The target is a DUF4358 domain-containing protein from a Bacillota bacterium, possibly a single domain of it. Its binding site combines a largely hydrophobic helical patch, the adjoining loops and strand, and a more polar helical face bearing tyrosines.

Target sequence: MRLRKMRFLGLLMIILLLSGCRQQSSYDLQAAECAAVLAEKIPFADTLSPLSKEMGLVLYPVAAEDVAEHSIYVSTGATAEEIAVFAAVDSEAAERVKSAVLQRVEEQKASYAAYRPAELPKLEEPYLQVAGSHVIFCVSDHNDQVNKIVEQLLYGKEER

Starting minibinder sequence: QKLRILIRAITILSRAISIYLKFRARKEEEEEGEEEEEEEEEYRRELAAMMHIARRQLIYAFTQ

A model of the two together, with the target as the first chain:
């Protein structure tokens, strides 16, 4: 029956919409707020400074159309310390952004290996999380503190 | 691996220089002011940061 198939298609679409909405509503995160809180709260050894929108995307091999919002802080270069938070346009774009972040990690390992090998431990195990369409990346000595802050930003707005 | 890092260093420099030159072109069309001076200093600082990053990658590519 064509009418019954139309009802099944409508039900399927409602289920897909509800699943997507529930998952997206769990991640109410703004890239600029996340990066700024990390820059303020994490006791970085170096001074971190924000990059302009255009310069920030020079460091990461991302397609500009994959990123809706981003915020990047870099150290002076005396350390490999860095913050990068991306709001990708969808989950598939977020996976491409994650791959670009991993490529930057490899570039940084290569450049710091001879320059300042004491920085390599931070680069071997950086903070990197994909939450919905967001990619949160932080190179520091404080992954436990970074995780606590990120979890608070992702889930702390669920008032219970 | 060295070739990829070399290409990345050149890309970083080229893009950062292009961004700075676009800013300079806009500045020539506009009157200077305090906001313009602060913006120019920020772009110069960012360009210097990108050059420092690229320099480290170039040193790796040619010595490793």
């Amino acid at each position: 029956m064509r009418l019954r198939k139309m009802r099944f298609l409508g039900l399927l679409m409602i289920i897909l919409l509800l699943s997507g909405c529930r998952q997206q509503s769990s991640y109410d995160l703004q890239a600029a707020e996340c990066a700024a809180v990390l820059a303020e709260k994490i006791p970085f050894a170096d001074t971190l400074s924000p990059l302009s929108k255009e310069m920030g995307l020079v460091l990461y091999p991302v397609a500009a159309e994959d990123v809706a919002e981003h915020s990047i802080y870099v150290s002076t270069g005396a350390t490999a310390e860095e913050i990068a938070v991306f709001a990708a346009v969808d989950s598939e774009a977020a996976e491409r952004v994650k791959s670009a972040v991993l490529q930057r990690v490899e570039e940084q390992k290569a450049s710091y290996a001879a320059y300042r090998p004491a920085e390599l431990p931070k680069l071997e195990e950086p903070y990197l999380q994909v939450a919905g369409s967001h990619v949160i990346f932080c190179v520091s000595d404080h992954n436990d503190q970074v995780n606590k802050i990120v979890e608070q930003l992702l889930y702390g707005k669920e008032e219970r | 691996q060295k070739l990829r890092i070399l290409i990345r260093a050149i890309t970083i420099l080229s893009r950062a220089i292009s961004i700075y030159l676009k800013f300079r072109a806009r500045k020539e069309e506009e009157e200077e002011g305090e906001e313009e001076e602060e913006e120019e200093e920020e772009y110069r600082r960012e360009l210097a940061a990108m050059m420092h990053i690229a320099r480290r990658q170039l040193i790796y590519a040619f010595t490793q």

The binder engages through two helices. From the first, R8 hydrogen-bonds to the backbone of target V58 and L59 and forms a salt bridge with target E107, while I12, A16 and I19 cover the patch around target M55 and V58. The second runs from target L51 to target Y115. All structures and binding outcomes here are computed, and none has been measured.

## Variant 1

According to the prediction, R8N+R45S binds far worse than the starting design. No reliable complex emerges. Binder R45 has no stable contact to lose, so the likelier cause is N8, too short and uncharged to bridge the target backbone and E107 as arginine does.

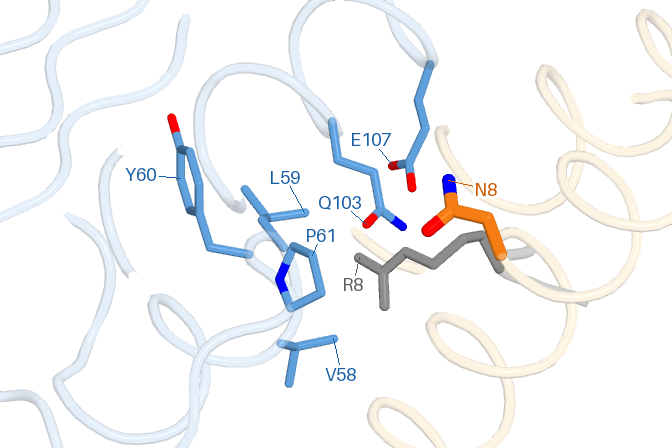
R8N overlaid on the earlier pose near target V58, L59 and E107, with the old side chain gray, the new one orange and target residues blue. Dashes in these pictures mark polar contacts in a single prediction; the text goes by what most predictions agree on, which may be fewer bonds.

## Variant 2

R15Q+Y60A is a clear loser for predicted binding, falling far below the starting design. Binder R15 originally hydrogen-bonds to the backbone of target L57, and binder Y60 rests on target A110. Either loss could matter, but the variant's placement is too uncertain to tell.

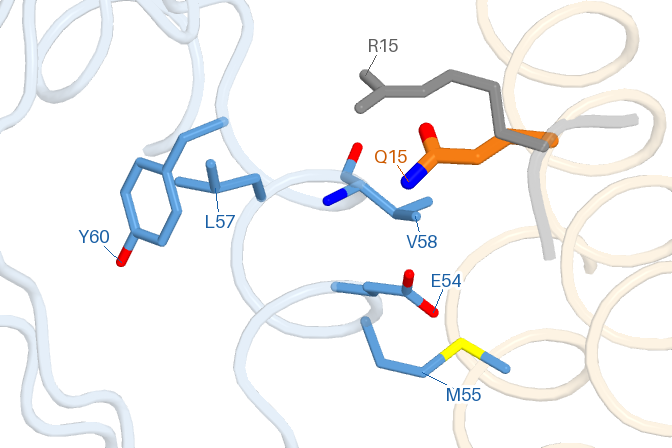
R15Q overlaid on the earlier pose near target L57 and V58.

## Variant 3

Consider R15S+E46Q+Q57M, which improves predicted binding and is carried forward. Binder S15 still touches target V58 but gives up the L57 hydrogen bond, which thus appears dispensable. Binder Q46 preserves the hydrogen bonds to target S52 without a charge, and M57 lies against target E107, which glutamine only grazed. The gain cannot be assigned to any one change.

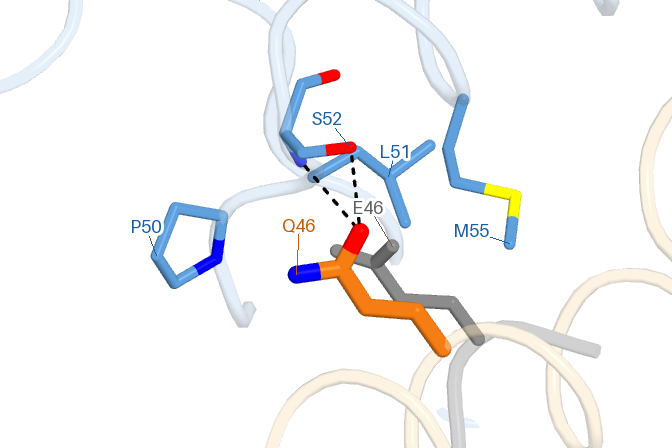
E46Q beside target L51, S52 and M55.

## Variant 4

In a word, the prediction for K22R+A49L is better, and it becomes the best design so far. Neither binder position previously held a stable contact. Now R22 forms a salt bridge with target E54 and L49 reaches target V74, so the longer side chains plausibly extend the interface through both charge pairing and hydrophobic burial.

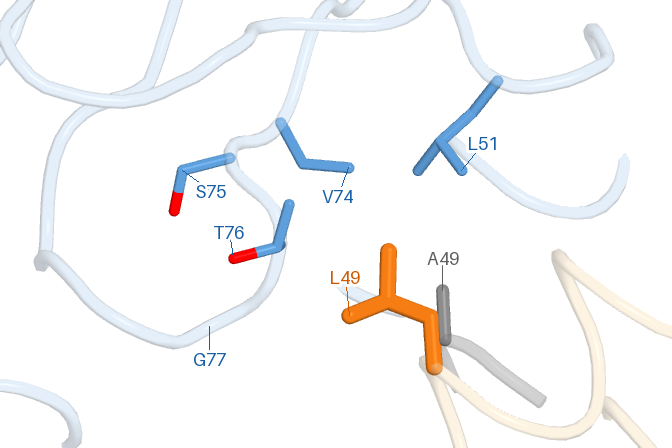
A49L beside target L51, V74 and T76.

## Variant 5

I19V+R56D is predicted to bind far worse than the best design so far. It has no dependable binding mode. Valine shortens the side chain covering target E54 and M55, while aspartate probably cannot replace binder R56, which spans target Y112 and Y115 and hydrogen-bonds to target Q108.

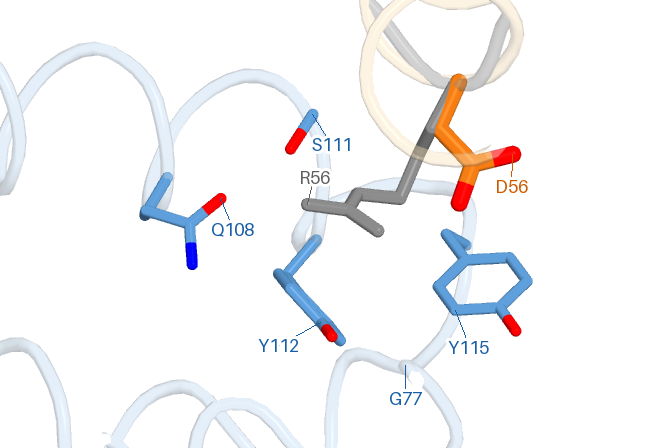
R56D overlaid on the earlier pose near target Q108, Y112 and Y115.

## Variant 6

Q1E+I53Y can be called neutral for predicted binding, and is not retained. Binder Y53 meets target L59 as isoleucine did, suggesting room for a larger side chain. The binder's first residue loses a marginal contact, and its R56 lets go of target Q108 and Y112, at no evident net cost.

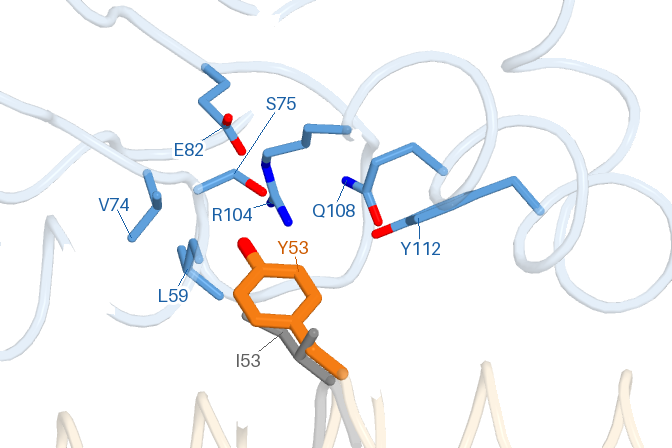
I53Y beside target L59, V74 and R104.

## Variant 7

Next comes Q1K+L49E, which greatly worsens predicted binding. The model cannot place it with confidence. Since the binder's first residue only brushes target A110, suspicion falls on E49, which would put a carboxylate where leucine meets hydrophobic target V74.

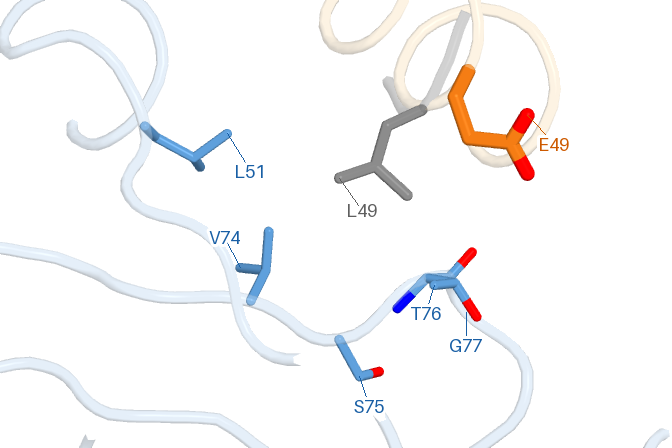
L49E overlaid on the earlier pose near target V74 and T76.

## Variant 8

The computed verdict on Q46R+L49W+R56M is far worse. No credible pose remains. Arginine may disrupt the hydrogen bonds to target S52, tryptophan may crowd target V74, and methionine cannot keep the hydrogen bond to target Q108, but these effects are inseparable.

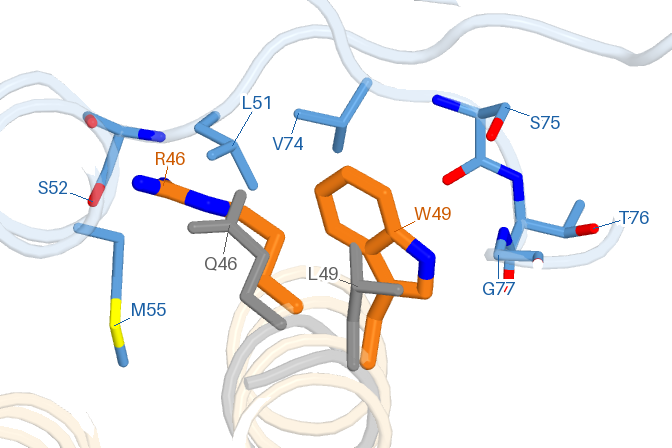
L49W and Q46R overlaid on the earlier pose near target S52, M55 and V74.

## Variant 9

According to the prediction, R4I+M57L binds far worse than the best design so far. Yet binder I4 still grazes target Q103, and L57 still lies against target E107. Binder R56 loses its hydrogen bond to target Q108, but variant 6 tolerates that loss, so the contacts leave this result unexplained.

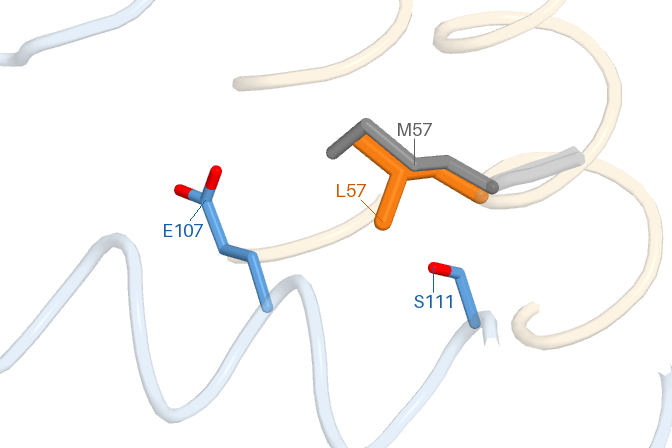
M57L beside target E107 and S111.

## Variant 10

R4L+R8E loses heavily in predicted binding. Its position on the target is unresolved. Binder R4 is peripheral, whereas E8 would turn the salt bridge with target E107 into a repulsion and could not donate a hydrogen bond to the backbone of target L59.

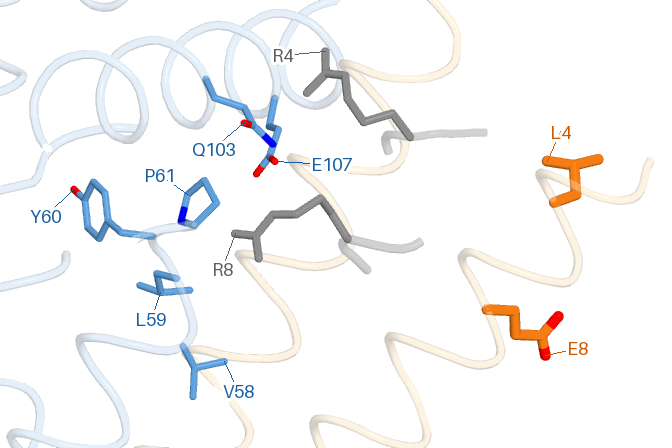
R8E and R4L overlaid on the earlier pose near target L59, Q103 and E107.

## Variant 11

Consider R8I+I12F, which sharply weakens predicted binding. Again no trustworthy complex forms. Isoleucine offers none of the polar interactions of binder R8, and phenylalanine may be too bulky against target V58. The shared result of asparagine, glutamate and isoleucine suggests that arginine matters here, although each comes with another change.

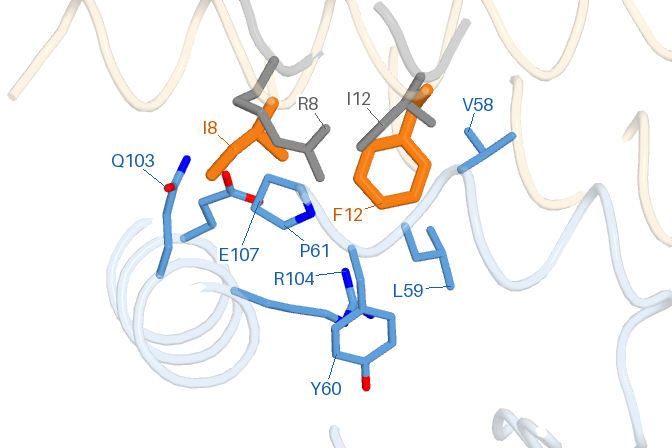
R8I and I12F overlaid on the earlier pose near target V58, L59 and E107.

## Variant 12

In short, R56Q+M57R+Q64K is predicted to be far worse. It yields no convincing pose. Binder Q64 has no stable contact, so likelier causes are poorer coverage of target Y112 and Y115 by glutamine, or the loss of methionine against target E107. An arginine near that glutamate is evidently no guarantee of a gain.

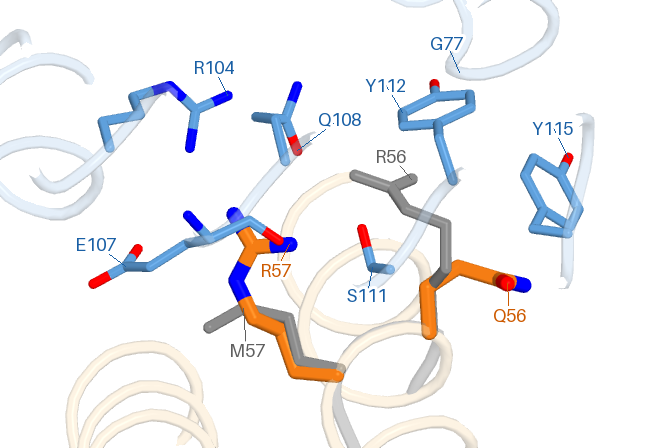
R56Q and M57R overlaid on the earlier pose near target E107, Y112 and Y115.

## Variant 13

F23V+I53M is predicted to bind better than the best design so far, and replaces it. Binder position 23 has no stable contact before or after. Flexible M53 keeps target L59 and also reaches V74, which may improve the hydrophobic fit. Elsewhere on the binder, L49 shifts from target V74 to T76, Y43 gains target S52, and R56 releases target Q108.

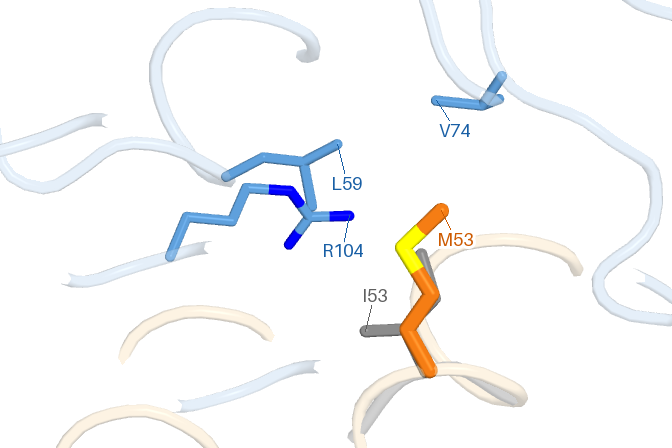
I53M beside target L59, V74 and R104.

## Variant 14

I7S+L49I+R56P counts as neutral for predicted binding, and is set aside. Binder S7 stays clear of the target, and I49 trades target T76 for glancing contacts with V74 and S75. Binder P56 loses arginine's hydrogen bond to target Y112 but still touches Y112 and Y115, suggesting that nonpolar contact can suffice there.

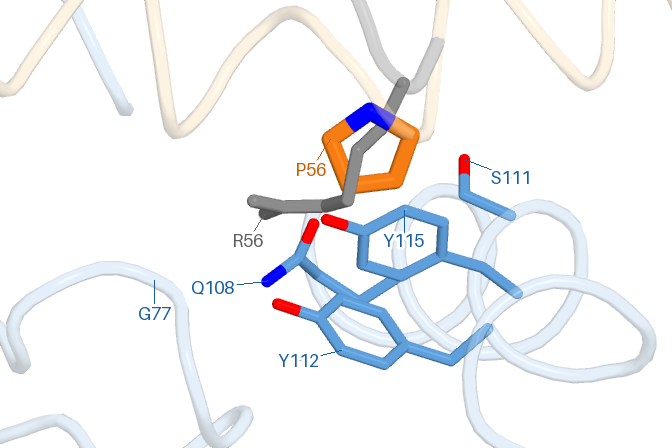
R56P beside target S111, Y112 and Y115.

## Variant 15

Next is R56L+I59A, which improves predicted binding and is kept. Binder L56 forgoes the hydrogen bond to target Y112, but lies against S111 as well as Y112 and Y115. Leucine plausibly suits these aromatic surfaces, and carries no charge to bury. Binder position 59 has no stable contact in either form, though an indirect contribution remains possible.

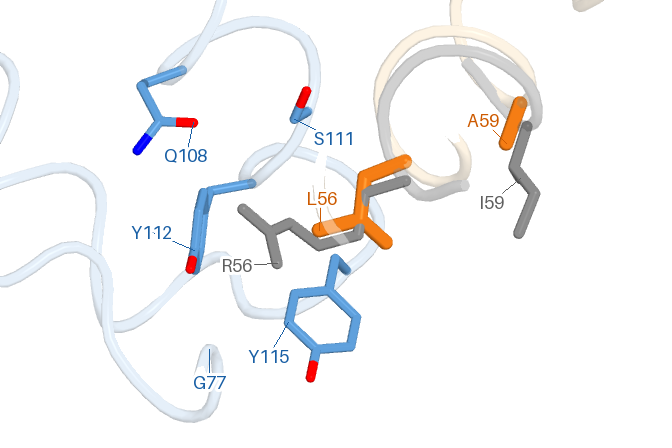
R56L and I59A, with target S111, Y112 and Y115.

## Variant 16

The computed verdict on A16R+E42R is far worse than the best design so far. The binder finds no reliable placement. Its A16 sits against target M55, where a long, charged side chain probably cannot fit, whereas its E42 only skims target P50.

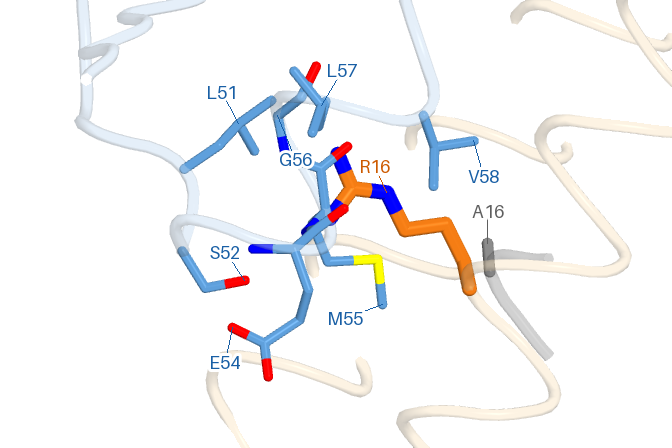
A16R overlaid on the earlier pose near target E54, M55 and V58.

## Variant 17

According to the prediction, A16P+I19L+Y43F binds far worse. No well-defined complex results. Proline may distort the first helix at target M55, leucine reshapes the contact with target E54 and M55, and phenylalanine lacks the hydroxyl with which binder Y43 can hydrogen-bond to target E54.

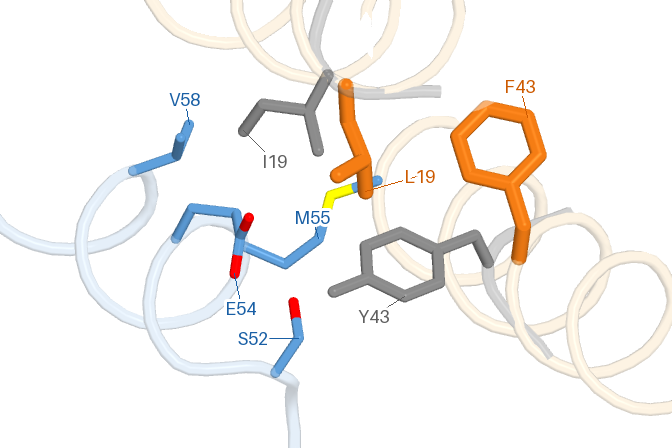
I19L and Y43F overlaid on the earlier pose near target S52, E54 and M55.

## Variant 18

E42P+Y60L loses by a wide margin in predicted binding. Its pose is uncertain. Proline may disturb the second helix near target P50, and leucine removes the ring resting on target A110. Together with variant 2, this hints that binder Y60 matters, without isolating it.

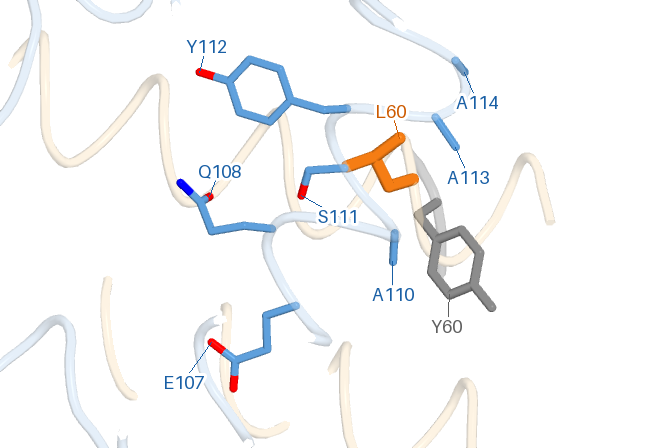
Y60L overlaid on the earlier pose near target A110 and S111.

## What the site favors

The best design overall is variant 15, carrying R15S+K22R+F23V+E46Q+A49L+I53M+R56L+Q57M+I59A. It is predicted to bind far better than the starting design, with a confidently modelled interface.

Final sequence: QKLRILIRAITILSSAISIYLRVRARKEEEEEGEEEEEEEEEYRRQLALMMHMARLMLAYAFTQ

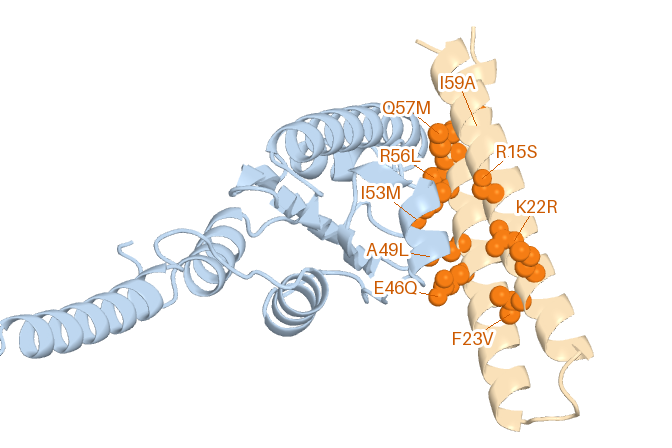
The final complex, with the target pale blue, the binder pale orange and side chains that differ from the start as orange spheres.

The predictions favor a hydrophobic center held by polar anchors, although every inference rests on grouped changes. On the first helix, they favor R8 for the target backbone and E107, with I12, small A16 and I19 over target M55 and V58. Serine suffices at binder position 15.

On the second helix, binder Y43 and Q46 supply hydrogen bonds to target E54 and S52, and binder H52 to the backbone of target G77. Aliphatic or methionine side chains at binder positions 49, 50 and 53 cover target M55, L59, V74 and T76. Binder L56 suits the target tyrosines, with M57 against target E107 and Y60 against target A110.

The predictions argue against replacing binder R8 or Y60, adding charge or much bulk at binder positions 16 and 49, and placing aspartate or glutamine at 56. Proline at 16 or 42 is also suspect, although it is tolerated at 56.